The target was a YdhG-like domain-containing protein from Actinomycetota.

Target sequence: MSVIDHHLKKFSGAQLETLQHLRETILSIVPQAKETLSYGMPAFEIDGKVVAGFDGFKNHCSYFPHSGSVLEELEDFPEWCEVSKGTLKFPIGKKLPKTLVRKLISVRRRQITEKQKGRSSVKPKK

Starting minibinder sequence: GEEEEEEELEEFGDNITAALRNTEESGSEELVREVVRAIKRFVEERAKNDPNAREKLRRVIRRAFEAVVQEERYKPFRNIIENAFRILFP

In silico complex, binder last:
């Protein structure tokens, strides 16, 4: 039983179904990710860096990109989403589209890669 | 380098702020306590390997807590958050 399985035991009904669907969507995009907890909330880790997170709350669900700038790089959120710095809120029963979740993860992973490459030498010539 | 470390600390502060701001409804006190526990573990792990880590994190975590506690909806949690800060950074 993963730490996310244990964490989700406190949810039921439509909210649990919503959270499990998002979890499965994330894993379908990054099947190599390790399930963990970050700030006490479900998270997905690749090579020691969190690439996605989520949790459920009394009256909504949230996706956490784990970067203050990921959401600023994207547009065309569903109108039922509420965007703020570091948090994408969405209603119980609504499913974030897989294409949106893929973009969120891709932007975050690109940020991680670019910080690692910030130590790279000059680009080779062709 | 030091610039990459500073960016990582700012990212951590932004993530703490976002996590705390999801506490606006019932269960808010429990989420605050979970976030504080996660912060405590993170500070203790960094401090084992960097004697300056505690002071660097003090500034970042203080700004995150102050940003949250200035909002009226978090007024009932100010004592919990301030006590957590005092425990984390005696």
């Amino acid at each position: 039983m993963s730490v996310i399985d244990h964490h989700l035991k406190k949810f039921s009904g439509a909210q649990l179904e919503t959270l499990q669907h998002l979890r499965e969507t994330i894993l379908s995009i990054v099947p190599q990710a390790k399930e963990t907890l970050s700030y006490g909330m479900p998270a997905f880790e690749i090579d020691g860096k969190v690439v996605a997170g989520f949790d459920g709350f009394k009256n909504h669900c949230s996706y956490f990109p784990h970067s203050g700038s990921v959401l600023e790089e994207l547009e065309d959120f569903p109108e039922w989403c509420e965007v703020s710095k570091g948090t994408l809120k969405f209603p119980i029963g609504k499913k974030l589209p897989k294409t949106l979740v893929r973009k969120l993860i891709s932007v975050r992973r690109r940020q991680i890669t670019e910080k690692q490459k910030g130590r790279s030498s000059v680009k080779p010539k062709k | 380098g030091e610039e990459e470390e500073e960016e990582e600390l700012e990212e951590f502060g932004d993530n703490i702020t976002a996590a705390l701001r999801n506490t606006e409804e019932s269960g808010s006190e429990e989420l605050v306590r979970e976030v504080v526990r996660a912060i405590k573990r993170f500070v203790e792990e960094r401090a084992k390997n960097d004697p300056n880590a505690r002071e660097k994190l003090r500034r970042v975590i203080r700004r995150a807590f102050e940003a949250v506690v200035q909002e009226e909806r978090y007024k009932p949690f100010r004592n919990i958050i301030e006590n957590a800060f005092r425990i984390l950074f005696p």

All structures and binding effects described here were computed, and none were measured.

The first variant changed the binder's Asn22 to His and Ser26 to Glu, and was predicted to weaken binding. Asn22, in the first helix, had rested against the target's Phe57 and Phe64 and hydrogen-bonded to His60, Ser62 and Thr87, while Ser26, in the following loop, had bonded to target Lys58. The variant could not be placed reliably, leaving the cause unclear.

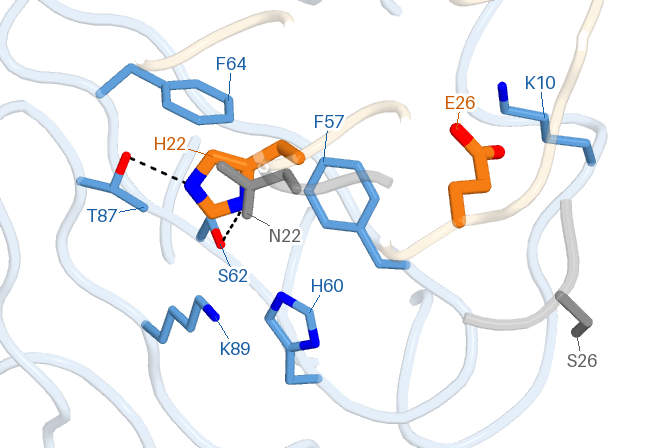
Asn22 to His and Ser26 to Glu near target Phe57, Ser62 and Phe64, with old side chains gray, new ones orange and target residues blue. Only one of the repeated predictions is pictured each time, with dashes for its possible hydrogen bonds; the text goes by what most predictions agree on, which may be fewer bonds.

With Glu7 to Val, Glu11 to Leu and Leu31 to Phe, predicted affinity decreased. Glu7 had only grazed the target, but Glu11 had formed a salt bridge with target Arg108, which leucine cannot make. Phenylalanine may also have crowded target Met41 and Phe57, where Leu31 had sat. No dependable pose emerged to test either idea.

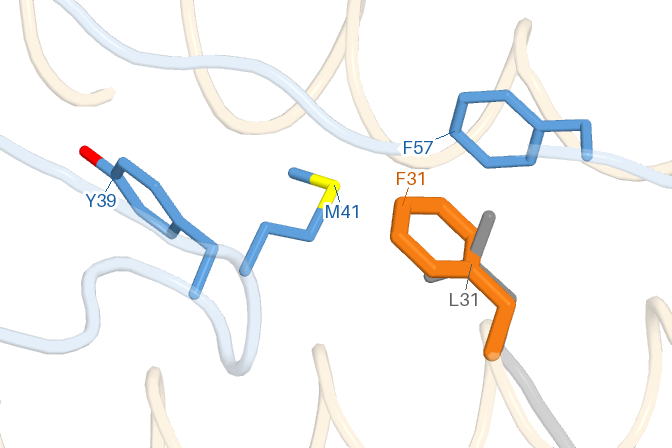
Leu31 to Phe, laid onto the earlier design's pose, beside target Tyr39, Met41 and Phe57.

Glu8 to Asp and Glu34 to Gly made the design far more likely to bind, by the model. Glu8 had lacked a steady partner, whereas the shorter Asp8 formed a salt bridge with target Lys115. Glycine in the second helix removed an acid that had only brushed target Tyr39 and Gly40. Either edit could have helped, and this variant became the baseline.

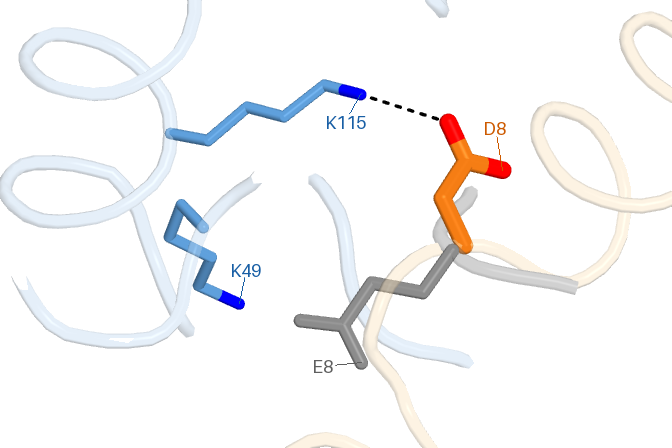
Glu8 to Asp with target Lys49 and Lys115.

Changing Glu4 to Ala and Gly27 to Arg was predicted to strengthen binding. Neither position had held a steady contact. In a shifted pose, Ala4 lay against target Arg119, and Arg27 reached from its loop to form a salt bridge with target Asp55 and a hydrogen bond to the Gly56 backbone. These gains apparently outweighed the like charge of target Lys10 nearby, and both edits were kept.

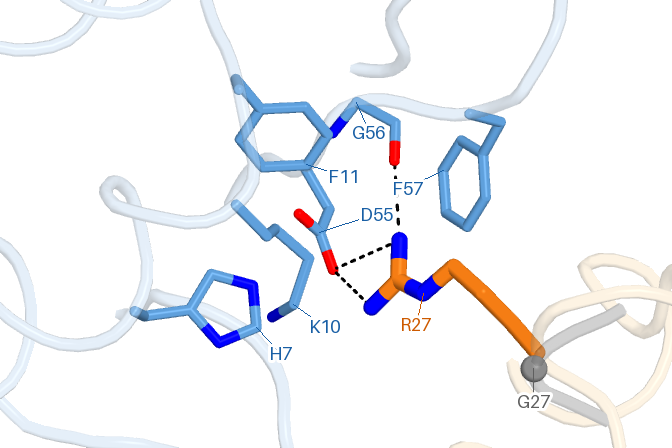
Gly27 to Arg, with the old binder laid onto the new pose, near target Lys10, Asp55 and Gly56.

Predicted affinity fell sharply with Phe12 to Leu, Asn22 to Thr and Arg27 to Val. Phe12 had leaned on target Tyr39, and Asn22 on Phe57 and Phe64. Valine could not reproduce the polar bonds of Arg27, a plausible cause, although the model gave no trustworthy pose.

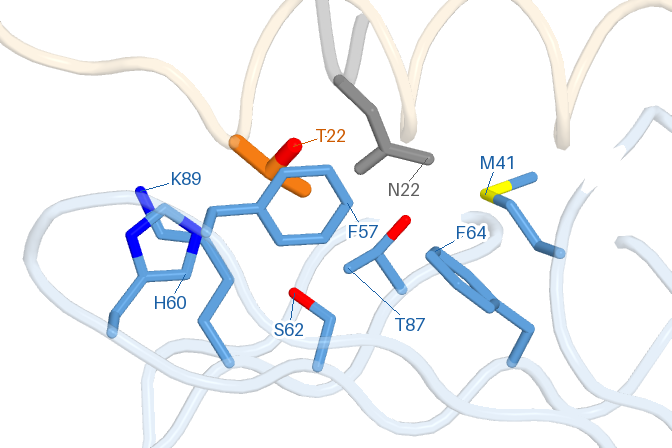
Asn22 to Thr among target Phe57, Ser62 and Phe64.

A variant carrying Glu24 to Gln and Arg27 to Phe was far less likely to bind, by the model. Glu24 had lain against target Phe57 and Lys58 and hydrogen-bonded to the Lys58 backbone. Neither new residue held a steady contact, suggesting that the binder's loop had lost its grip.

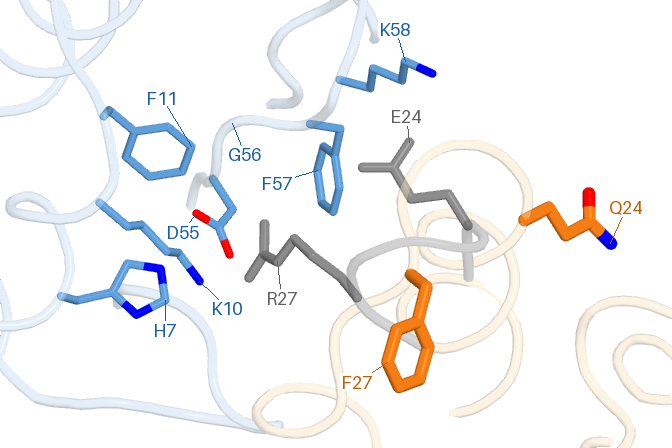
Arg27 to Phe and Glu24 to Gln near target Asp55, Phe57 and Lys58.

Ala18 to Ile with Arg46 to Gln was predicted to weaken binding greatly. Gln46 removed a positive charge near target Lys49 and Arg119, which would ordinarily help. Ile18 touched target Lys85 as well as Gly86, but the binder's Asp14 lost its packing on Gly68 and Lys85, and Asn15 its bond to the Ser67 backbone. The branched side chain may have wedged the helix away.

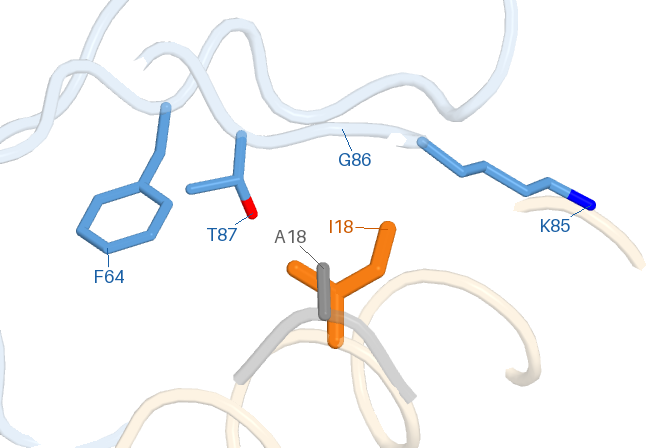
Ala18 to Ile beside target Lys85, Gly86 and Thr87.

Glu24 to Ile, Arg27 to Met and Arg73 to Ser together decreased predicted affinity. Serine removed a like charge near target Lys89, but the pose moved and none of the new residues engaged the target steadily. Hydrophobic side chains could not supply the loop's polar bonds, which probably cost more than any relief of repulsion gained.

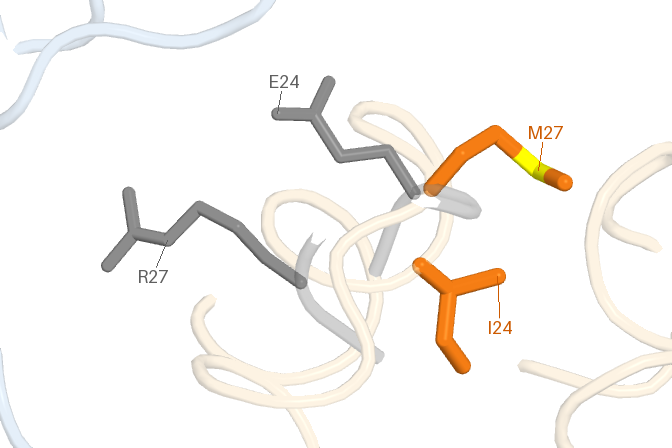
Arg27 to Met and Glu24 to Ile, with the old binder laid onto the new pose and no target residue close enough to draw.

After Gly1 to Ser, Asn22 to His and Ile61 to Thr, predicted affinity increased. Ser1 only skimmed target Gly118, and position 61 had no steady contact before or after. His22 kept the packing on target Phe57 and Phe64, extended it to Ser62 and Thr87, and hydrogen-bonded to Ser62. Its polar ring suited this mixed surface and was the likeliest contributor, despite its presence in the first variant, which had a different background and companion edit. All three edits entered the baseline.

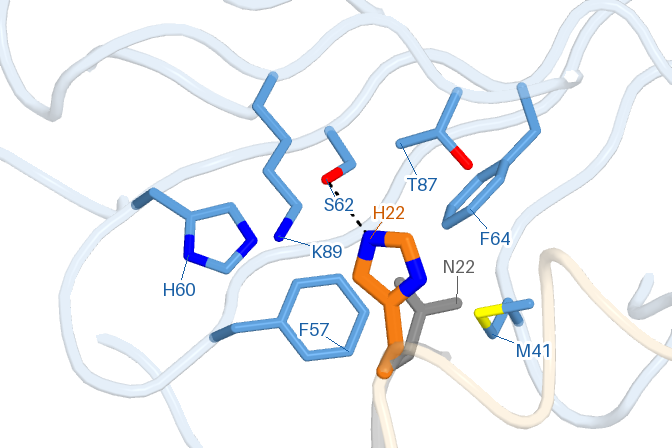
Asn22 to His among target Phe57, Ser62, Phe64 and Thr87.

Combining Asp14 to Leu, His22 to Ala and Glu24 to Asn left the design much less likely to bind, by the model. The edits removed the acid paired with target Lys85, the ring against Phe57 and Phe64, and the glutamate beside Lys58. Without a credible pose, these losses could not be separated.

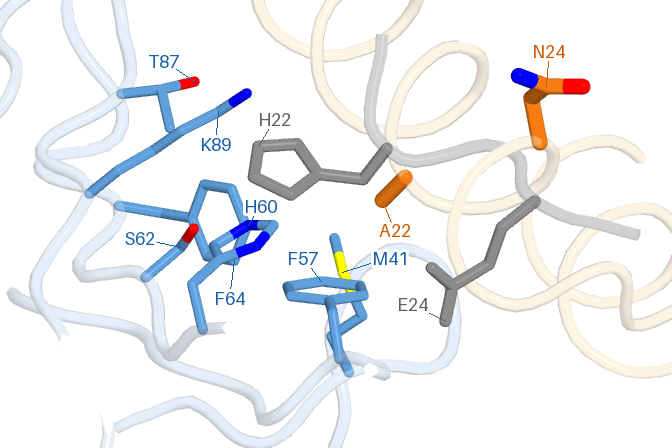
His22 to Ala and Glu24 to Asn near target Phe57, Ser62 and Phe64.

His22 to Gln, Glu24 to Asn and Arg41 to Lys brought a large decrease in predicted affinity. Gln22 still met the target's two phenylalanines but lost the Ser62 bond, the shorter Asn24 scarcely reached Phe57, and Lys41 did not keep the salt bridge to target Glu45. Each edit gave up a polar contact, and the costs may have added up.

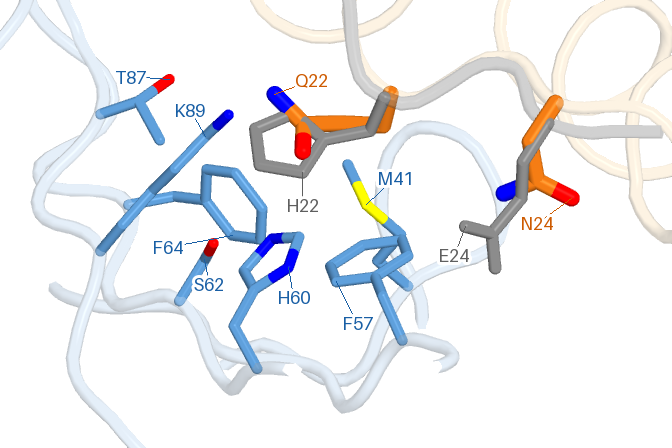
His22 to Gln and Glu24 to Asn near target Phe57, His60 and Ser62.

Glu44 to Arg and Asn52 to Arg left predicted affinity essentially unchanged. Neither position contacted the target steadily in either form, so the added positive charge seemed to matter little there. The baseline stood.

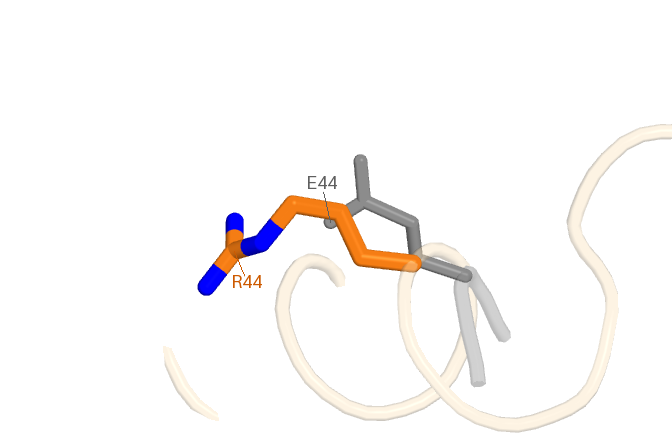
Glu44 to Arg, with no target residue close enough to draw.

Ala19 to Leu, paired with Glu30 to Gln, was predicted to weaken binding substantially. Leu19 extended the packing from target Tyr39 to Met41 and Phe64, while Gln30 gave up a salt bridge with target Lys10. Either the lost charge pair mattered, or leucine's extra contacts reflected crowding beneath the helix.

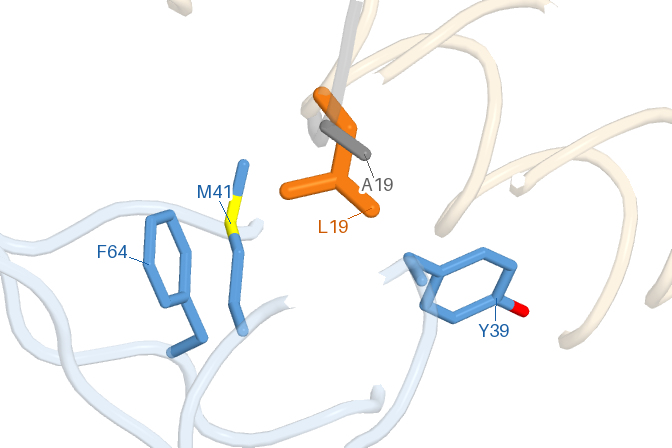
Ala19 to Leu against target Tyr39, Met41 and Phe64.

With Ala4 to Phe, Asp8 to Gln and Arg41 to Asn, the design was far less likely to bind, by the model. Neutral side chains could not preserve the salt bridges from Asp8 to target Lys115 and Arg119, or from Arg41 to target Glu45, and Phe4 added bulk close by Arg119. The pose was too uncertain to apportion the effect.

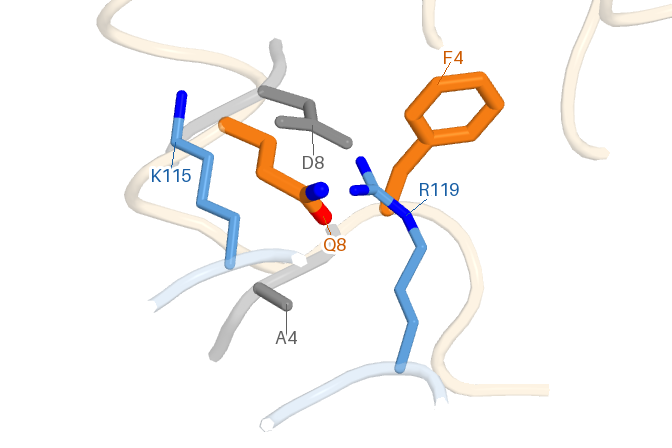
Asp8 to Gln and Ala4 to Phe, laid onto the earlier design's pose, near target Lys115 and Arg119.

Ser26 to Glu, Ala38 to Gly and Leu57 to Ala were jointly predicted to strengthen binding. The binder's positions 26 and 57 had no steady contact before or after, and Gly38 largely withdrew from target Tyr39, as did Ala19 and Val35. The contacts did not explain the gain. This variant became the baseline.

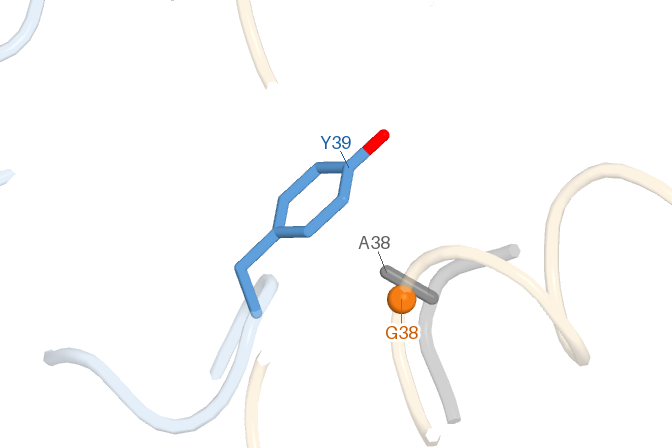
Ala38 to Gly beside target Tyr39.

Predicted affinity held about level with Glu30 to Pro and Glu45 to Asp. The binder's position 45 had no steady partner, and Pro30 lost the salt bridge to target Lys10. That bridge thus appeared dispensable, pointing to Leu19 as the likelier liability in the earlier pairing with Gln30. Neither edit was kept.

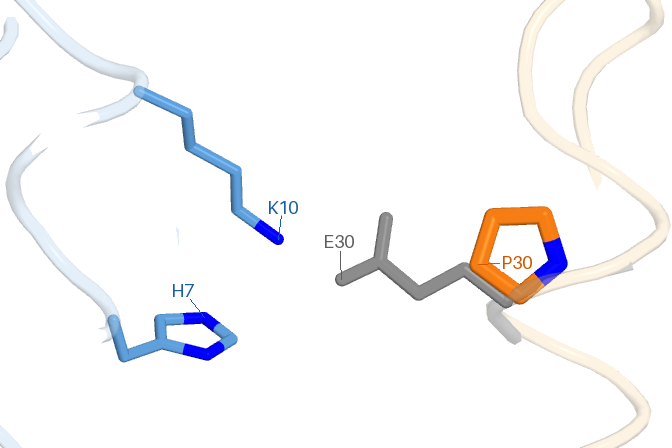
Glu30 to Pro near target His7 and Lys10.

His22 to Thr with Glu30 to Asp left the design about as likely to bind, by the model. Asp30 did not hold target Lys10, and Thr22 lost the Ser62 bond but nestled against target Met41, Phe57 and Phe64. Packing therefore seemed able to stand in for that hydrogen bond. The baseline was retained.

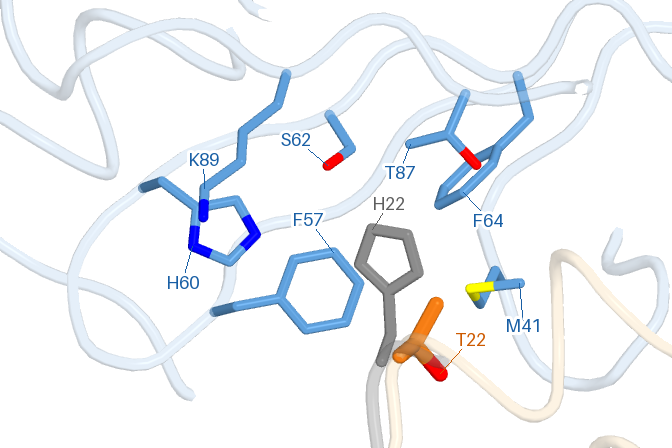
His22 to Thr among target Met41, Phe57, Ser62 and Phe64.

The best design overall carried Ser1, Ala4, Asp8, His22, Glu26, Arg27, Gly34, Gly38, Ala57 and Thr61. It had a confidently modelled interface and was predicted to bind far more strongly than the starting design.

Final sequence: SEEAEEEDLEEFGDNITAALRHTEEERSEELVRGVVRGIKRFVEERAKNDPNAREKARRVTRRAFEAVVQEERYKPFRNIIENAFRILFP

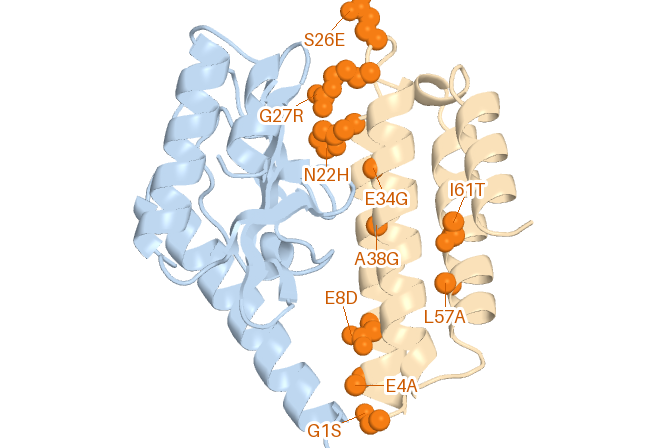
The whole final complex, with the target pale blue, the binder pale orange and side chains that differ from the start as orange spheres.

The predictions favored acids along the binder's first helix, with Asp8 facing target Lys115 and Arg119, Glu11 facing Arg108 and Lys115, and Asp14 facing Lys85. Asn15 supplied hydrogen bonds to the target backbone at His66 and Ser67. Position 22 suited histidine, or apparently threonine, against target Phe57 and Phe64. In the following loop, the model favored long, charged side chains: Glu24 at target Phe57 and Lys58, and Arg27 at Asp55 and Gly56. Small residues were preferred at binder positions 18 and 19, and glycines at 34 and 38 accompanied predicted gains, while position 30 tolerated change.

Although edits were always tested in combination, the predictions argued against neutralizing the acids at 8, 11 and 14, replacing Glu24, Arg27 or Arg41, and adding bulk at 4, 18 or 19.